# A minibinder against a Cytophagales fibronectin type III domain-containing protein

The starting design was an 82-residue minibinder that lay edge-on against a strand of its target, a fibronectin type III domain-containing protein from Cytophagales. All complexes were modeled, so structures and binding outcomes alike are predictions rather than measurements.

Target sequence: MFKKTGLLTLLAGTLSLAQAQEHKPYTPTAFPDRLIMGYQGAVATSQSVNWRTDSTVTKSIGAIVEADASPDMVAKAQMVEAQTERVVLDGKTVHYHSVHFKNLKPATQYAYRVGDGTHWSEWFHFTTAQDKPAPFSFLYFGDAQNDIRSLWSRAIRGAYAKLPNVQLLLHAGDLINSSNSDWQWGEWFEAGGWINGMIPTLRCRVIMNISKWRMGTVGYRTTGGPLLCYPRTVPRD

Starting binder: EKYPVAILIELGDDGLIINIFGYGSNYPVDGLLEILSYIIEYVKKNKMSIKVSALDPDRNKDVIKRLEKFFKENNVPYEVEV

Predicted complex (target, then binder):
Amino acid sequence: MFKKTGLLTLLAGTLSLAQAQEHKPYTPTAFPDRLIMGYQGAVATSQSVNWRTDSTVTKSIGAIVEADASPDMVAKAQMVEAQTERVVLDGKTVHYHSVHFKNLKPATQYAYRVGDGTHWSEWFHFTTAQDKPAPFSFLYFGDAQNDIRSLWSRAIRGAYAKLPNVQLLLHAGDLINSSNSDWQWGEWFEAGGWINGMIPTLRCRVIMNISKWRMGTVGYRTTGGPLLCYPRTVPRD
Amino acid sequence: EKYPVAILIELGDDGLIINIFGYGSNYPVDGLLEILSYIIEYVKKNKMSIKVSALDPDRNKDVIKRLEKFFKENNVPYEVEV
């Protein structure tokens, strides 16, 4: 929330200080945060997940298993090595991790979590697409406004409450007001929360350049194959 | 000042359904129309119905008009529910 009261330039410094002190730092830790599902391969047989940690995590993994209610589920999980990218933002080093689960069964519910063996995310569920034409649904979201914690959180959670079984979240335009603002990304991920770990998210890159997306989604692709003509994510100038 | 636009798109055996339950800027409509341009040929080929609804039609009238223009230009029948 900005405190632009229209007062003179004498107040510009105090306004800047008020903004800086009103925001959560969203400091990274060894525990996964900013977790988001996307796609790198066929939607019926694969699933990709990205997340952030601090720089103490240098090797990371994903654990995946067909979902069931039994206590044995965790013991049956397959471990998949993730790839780690070192990123320097605002003079601070963070690590982004990406895991690609392959050879999954179509139309099958999976449970997964990500981590480094000792610091784990919670478990998430998703269901792979069918490997043949089928009805599908997705949510299309426009630009979030500067009130991300207030407005975007209500929009995405309200949509989920009405339609918990949508298969894809698709975003157009800017997700945050300033692409270099780490706290705005923190608010964006907090607003979506666990929804981002259960429903894949893709960006329509028609109106955004790649430098505005900070969560390691460069090369993020839409594969609209058997589910109909989802647009593929390609550079479009 | 403006809320994010949230639009549900469903394509099934019964047709194409578009539910608008947010409102906001005009930016999302161009991207939505591009996505729809890939879907519309399938809709035409299979002679599917099109329904558009909005939680608040008055606040979303510009989005609805943009959709209506798109469907008219593609010569497809559509229905808008109040």

The binder's first strand paired through backbone hydrogen bonds, I7 with target Y140, I9 with F138 and L11 with F136. Between these, A6 and L8 faced target F141, L139 and L163, while L32 and I35 of the binder's first helix covered Y140. Throughout, residues numbered above 82 belong to the target. Each variant was compared with the parent sequence, the best design up to that point.

## The paired strand and its flanks

I7V and L32V shortened two binder residues that touched target Y140. In this variant, predicted recognition of the target was far poorer than in the parent sequence. No reliable binding arrangement emerged, perhaps because the aromatic ring lost too much hydrophobic cover.

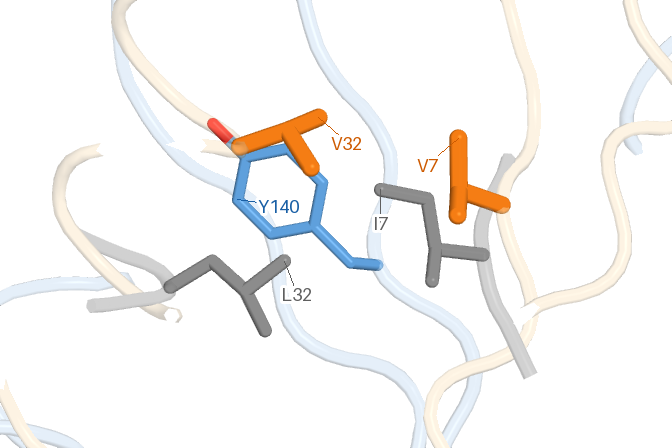
I7V and L32V near Y140, with old side chains gray, new ones orange and target residues blue. The close-ups each come from a single predicted structure, whose polar contacts are dashed; the description keeps to bonds found in a majority of the models.

L8Y replaced a leucine lying against target L139 and L163, and L55E a loop residue without steady contact. With both installed, the design was predicted to be a superior binder, and it became the parent sequence. Y8 reached S137, L163 and V166, while E55 formed a salt bridge with target K162. Broader packing, charge pairing or both could have helped.

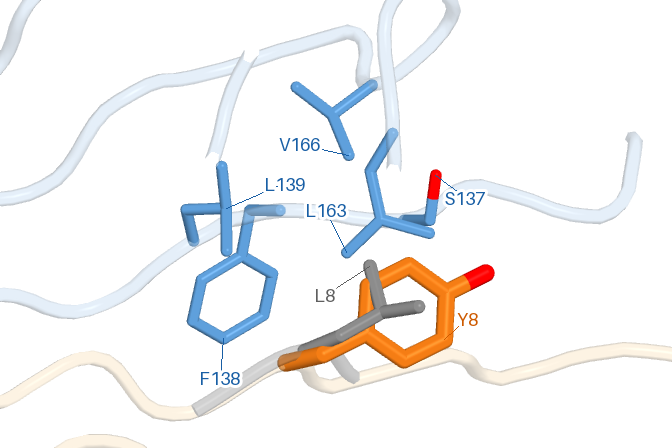
L8Y with target S137, L139, L163 and V166.

L32V was next combined with E34R, at a helix residue resting against target V206. The pair appeared to leave predicted affinity lower. V32 still touched Y140, but R34 found no steady partner and the binder shifted. The loss of backbone hydrogen bonds to Y140 from binder residues 28 and 32 may have contributed.

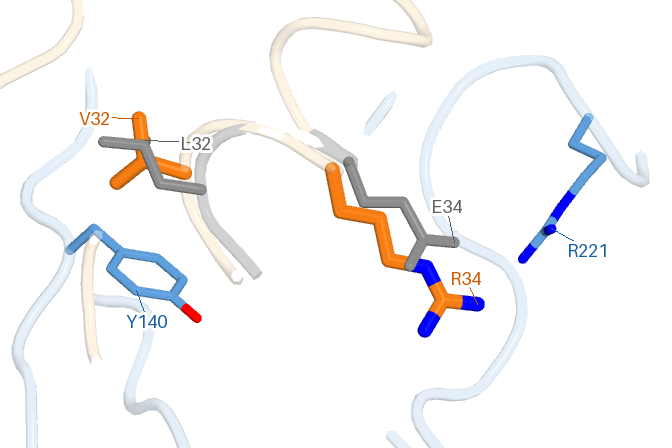
E34R and L32V with target Y140 and R221, the old binder overlaid on the new pose.

A6G removed a methyl group from beside target F141, and G31A added one where glycine grazed Y140 and V206. Due to these mutations, the modeled interaction was undermined. G6 only skimmed F141, and A31 made little contact. Lost packing and glycine's flexibility within a strand were plausible causes.

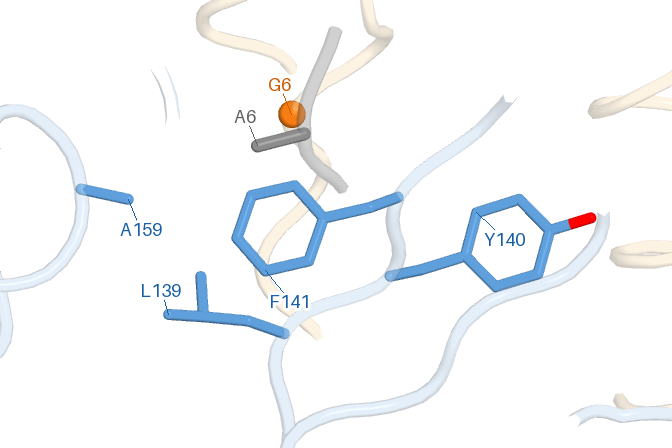
A6G with target L139, Y140, F141 and A159.

Y27D replaced a loop tyrosine touching target Y140, and D30L an aspartate without steady contact. The mutations were expected to leave the complex about as strong as before. Neither new residue engaged the target, but binder S25 gained a hydrogen bond to D143, possibly offsetting the missing ring.

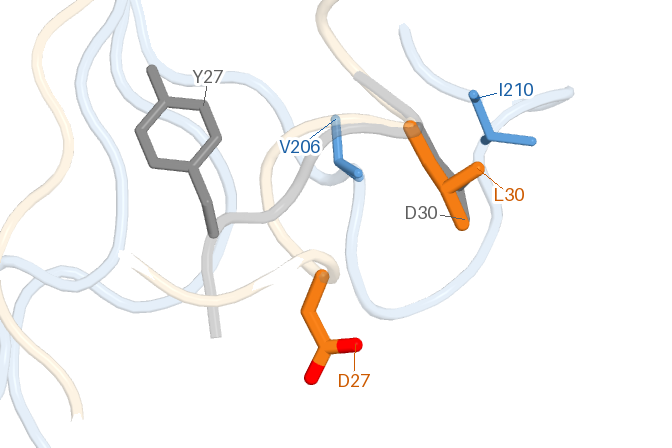
Y27D and D30L with target V206 and I210, the old binder overlaid on the new pose.

L11K, D30E, L32V and E55D altered, respectively, the residue paired with target F136, a non-contacting position, a Y140 contact and the bridge to K162. Predicted affinity worsened greatly. The model settled on no dependable complex. Lysine beside a phenylalanine and a shorter acid at 55 were both suspects, as was L32V again.

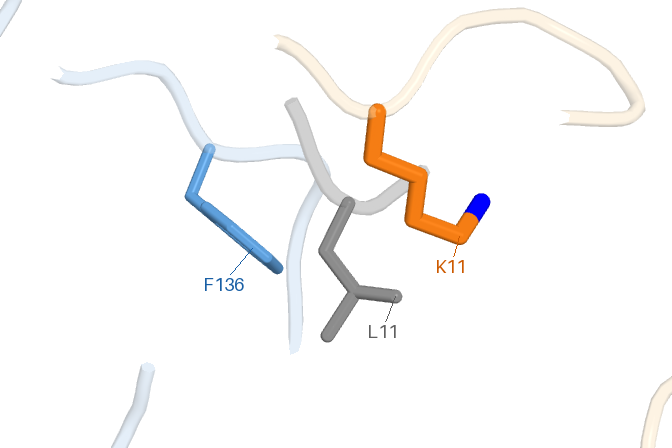
L11K beside target F136.

## The strand register and the edge of the helix

I9R, E10L, F21T and E34N changed residues touching target F138, S137, K162/L163 and V206, respectively. In this variant, computed recognition was far poorer than in the parent sequence. The binder shifted, R9 and L10 merely brushed the region around P135, and backbone pairing with F138 and Y140 disappeared. Arginine probably suited the aromatic surface poorly, though it was not tested alone.

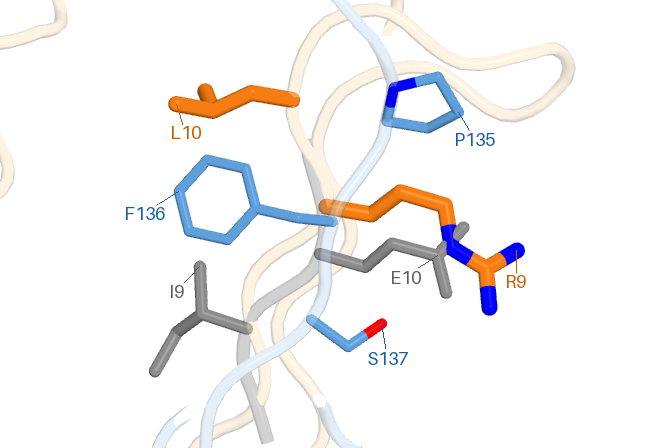
I9R and E10L with target P135, F136 and S137, the old binder overlaid on the new pose.

L11A trimmed the side chain against target F136, while G31R enlarged the glycine near Y140 and V206. With these installed, the design was predicted to be an inferior binder. A11 kept its pairing and contact with F136. R31 hydrogen-bonded to the backbone of A172 but approached target R205, so charge repulsion may have outweighed the new bond.

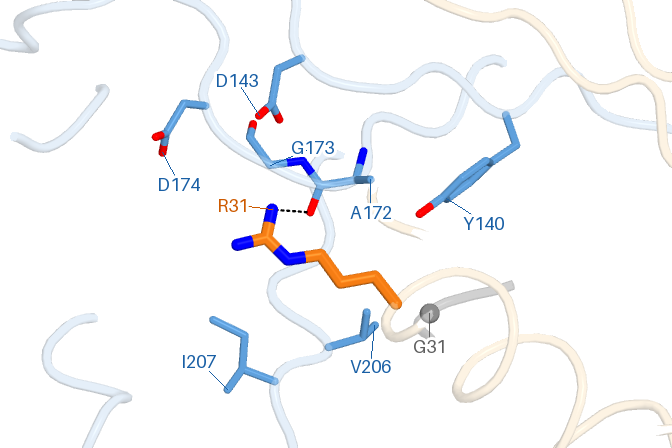
G31R with target Y140, A172 and V206.

K2N changed a lysine that grazed target N146 and L151, and L32F enlarged the leucine on Y140. These seemed to leave predicted affinity about where it was. N2 had no steady contact, while F32, in a shifted pose, touched F138 as well as Y140. The site apparently accommodated a ring without clear benefit.

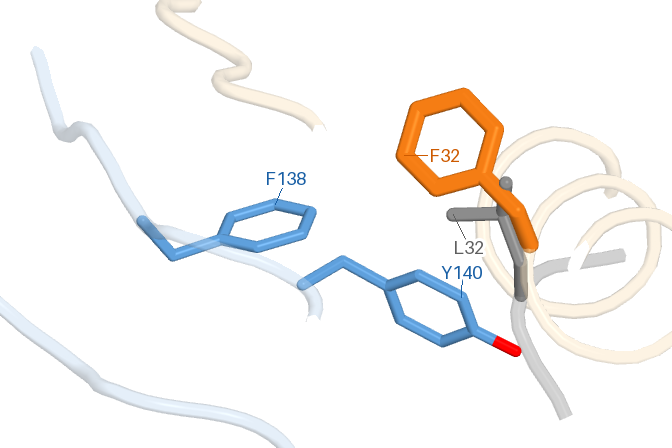
L32F with target F138 and Y140.

P28L replaced a proline that touched target G142 and A172 and hydrogen-bonded to Y140 through its backbone; Y38Q changed a residue without steady contact. The modeled interaction was essentially undisturbed. L28 kept the hydrogen bond and touched G142 and D143, and Q38 grazed M208. Proline was presumably dispensable because the bond came from the main chain.

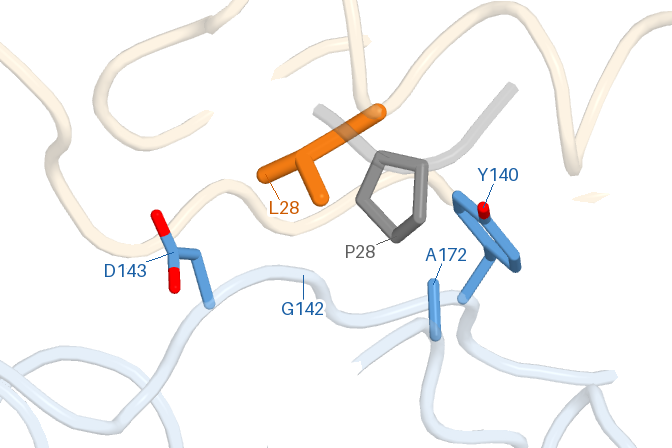
P28L with target Y140, G142, D143 and A172.

K2W altered the lysine near target N146 and L151, and I9F the isoleucine paired with F138. The two were expected to leave the complex's strength roughly unchanged. W2 met D143, and F9 retained the pairing while touching both F138 and Y140. Additional aromatic contact thus brought no evident gain.

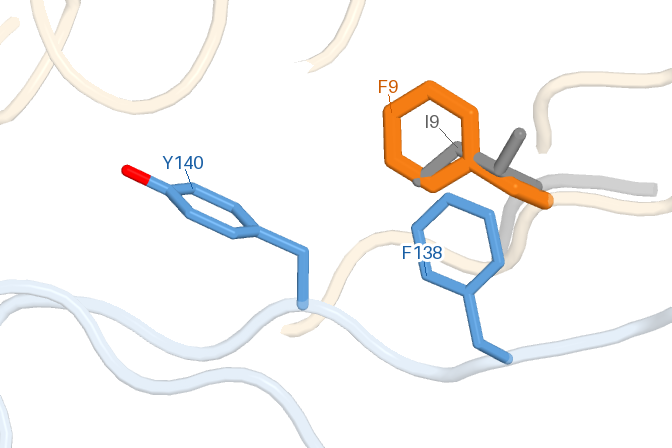
I9F with target F138 and Y140.

I9P, E10A and L11Y rewrote the stretch running along target F138, S137 and F136, while F21L reduced the side chain against K162 and L163. Predicted affinity fell sharply. No credible docking was obtained. Proline lacks the amide hydrogen used in strand pairing, making I9P a likely, though unisolated, cause.

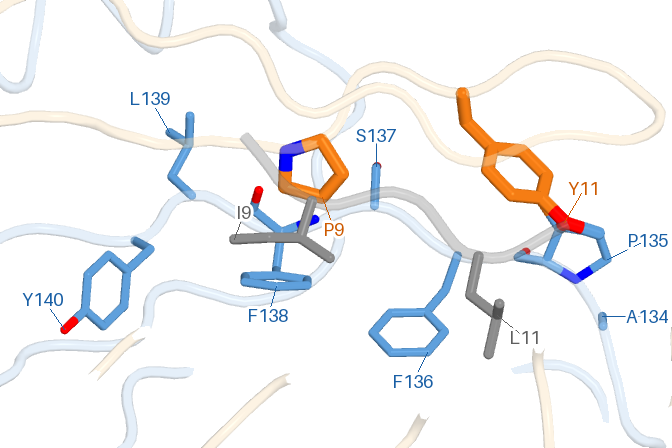
I9P and L11Y along target residues A134 to Y140.

## The hydrophobic surfaces on either side of the strand

A6V, L11I and I35F changed residues touching target F141, F136 and Y140/L170, respectively, and Y42D one without steady contact. In this variant, predicted recognition was improved, and it became the parent sequence. The pose shifted, with V6 reaching L139, F141 and A159, and F35 settling against F138. I11 kept only its backbone pairing, and D42 stayed clear. Fuller packing and the strand preference of β-branched residues may have helped, but no mutation could be credited individually.

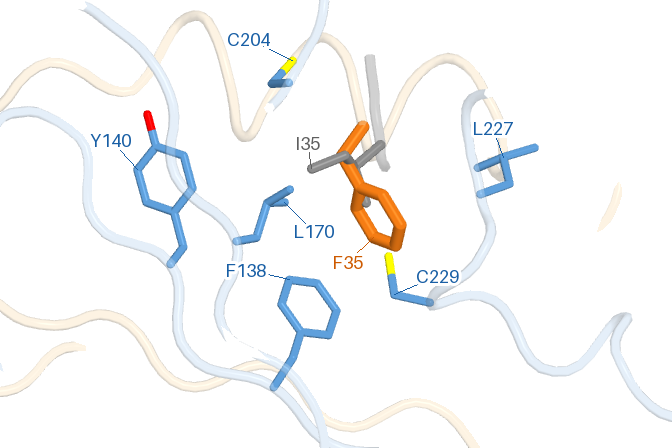
I35F with target F138, Y140 and L170.

Y8D replaced the ring spanning target S137, L139, L163 and V166. It came with E10T, L32F and F35R, at residues touching S137, Y140 and F138, respectively. With these installed, the design was predicted to be a far inferior binder. In the shifted complex, T10 and F32 kept their partners, D8 retained only L139 and L163, and R35 moved to Y140. Placing charges against nonpolar surfaces was probably costly.

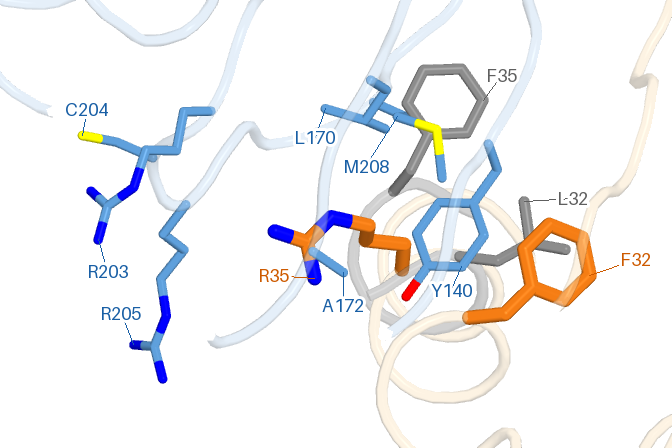
F35R and L32F with target Y140, L170 and R205.

I9N and E10P altered the strand opposite target F138 and S137, while E34D and Y38E changed helix residues with faint C204 contact and no steady contact, respectively. They appeared to leave predicted affinity much lower. The binder docked differently, with N9 paired to A134, P10 against P133 and E38 against Y230. A polar residue and a proline likely could not sustain the original register.

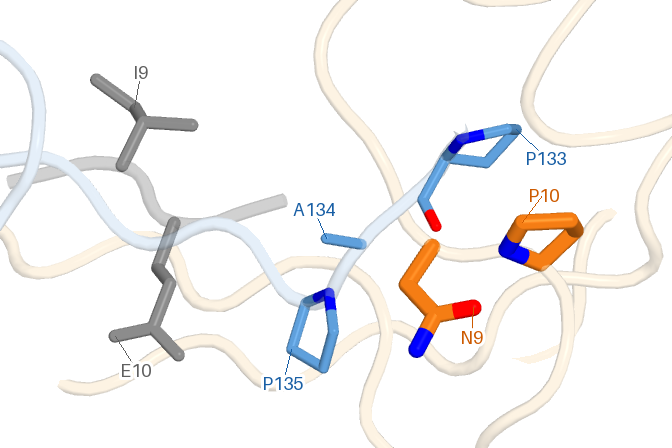
I9N and E10P with target P133, A134 and P135, the old binder overlaid on the new pose.

I7F and I11V changed residues paired with target Y140 and F136, G31V a glycine grazing Y140 and A172, and Y38W a non-contacting tyrosine. Due to this combination, the modeled interaction was severely undermined. Both pairings survived a shift in pose, V31 pressed against Y140 and A172, and W38 reached I207 and M208. These contacts did not explain the loss, although crowding near Y140 was possible.

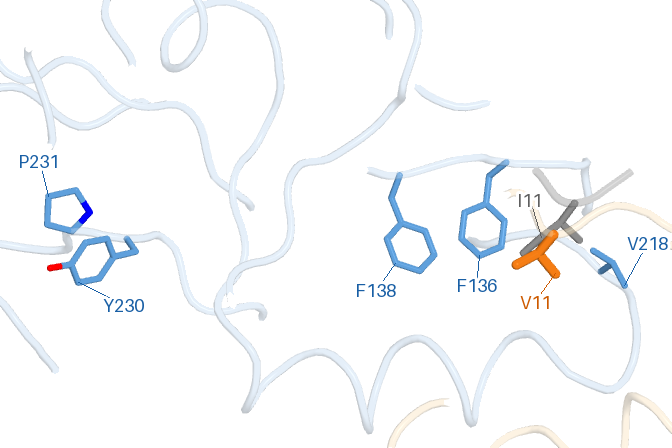
I11V with target F136, F138 and Y230.

G12I and G31M enlarged glycines that skimmed target P135 and Y140/A172. Y27I replaced a tyrosine touching Y140 and hydrogen-bonded to G142, and F35W enlarged the ring on F138. The set was expected to weaken the complex greatly. I12 met P135, M31 met A172 and G173, and W35 stayed on F138, but I27 only brushed D143. Added bulk may have forced the accompanying shift in pose.

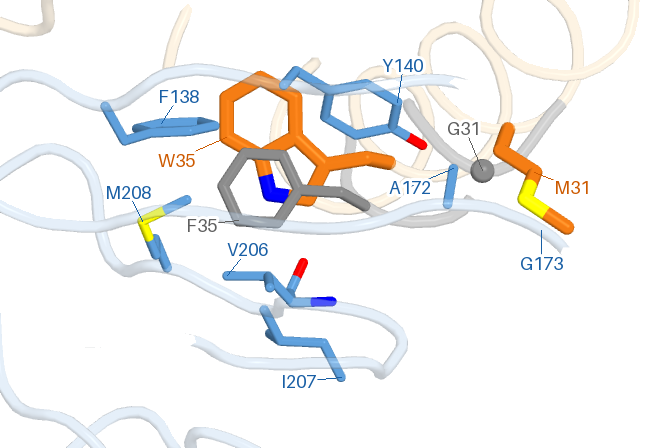
F35W and G31M with target F138, Y140, A172 and G173.

I9L changed the residue paired with target F138, and Y38Q again replaced the non-contacting tyrosine. Predicted affinity worsened. L9 kept the same contacts and Q38 grazed M208, offering no clear explanation. Since Y38Q had been tolerated in an earlier variant, leucine's shape may have fitted less well than that of isoleucine or phenylalanine.

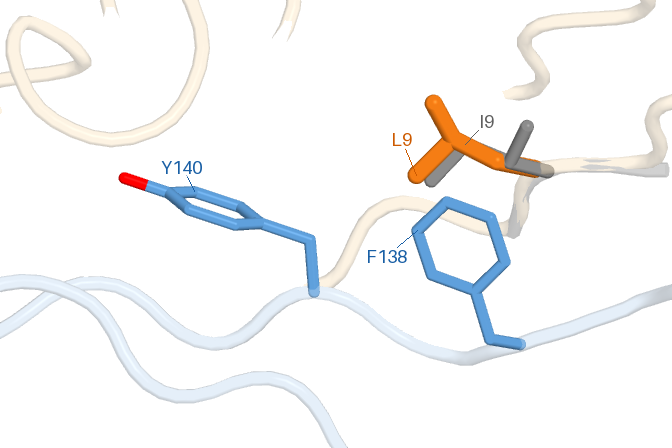
I9L with target F138 and Y140.

## The resulting interface

The best design carried A6V, L8Y, L11I, I35F, Y42D and L55E. It was predicted to bind far better than the starting design, with a confidently modeled interface.

Final binder: EKYPVVIYIEIGDDGLIINIFGYGSNYPVDGLLEFLSYIIEDVKKNKMSIKVSAEDPDRNKDVIKRLEKFFKENNVPYEVEV

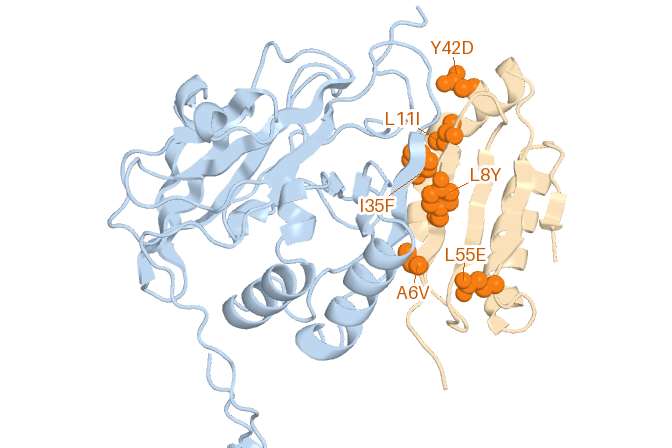
The final complex, with the target pale blue, the binder pale orange and side chains differing from the start as orange spheres.

The predictions favored an unbroken binder strand pairing positions 7, 9 and 11 with target Y140, F138 and F136, with isoleucine at each. Phenylalanine was also tolerated at 9. On one face, they favored V6 against L139, F141 and A159, and Y8 spanning S137 to V166, with F21 on L163 and E55 bridging to K162. On the other, they favored leucine or phenylalanine at 32 over Y140, and F35 against F138.

Variants fared worse when they put proline or glycine into the strand, charges at 8, 9, 11 or 35, valine at 32, or any tested replacement for G31. Because mutations always came in groups, these preferences remained inferences, and extra contacts alone did not ensure stronger predicted binding.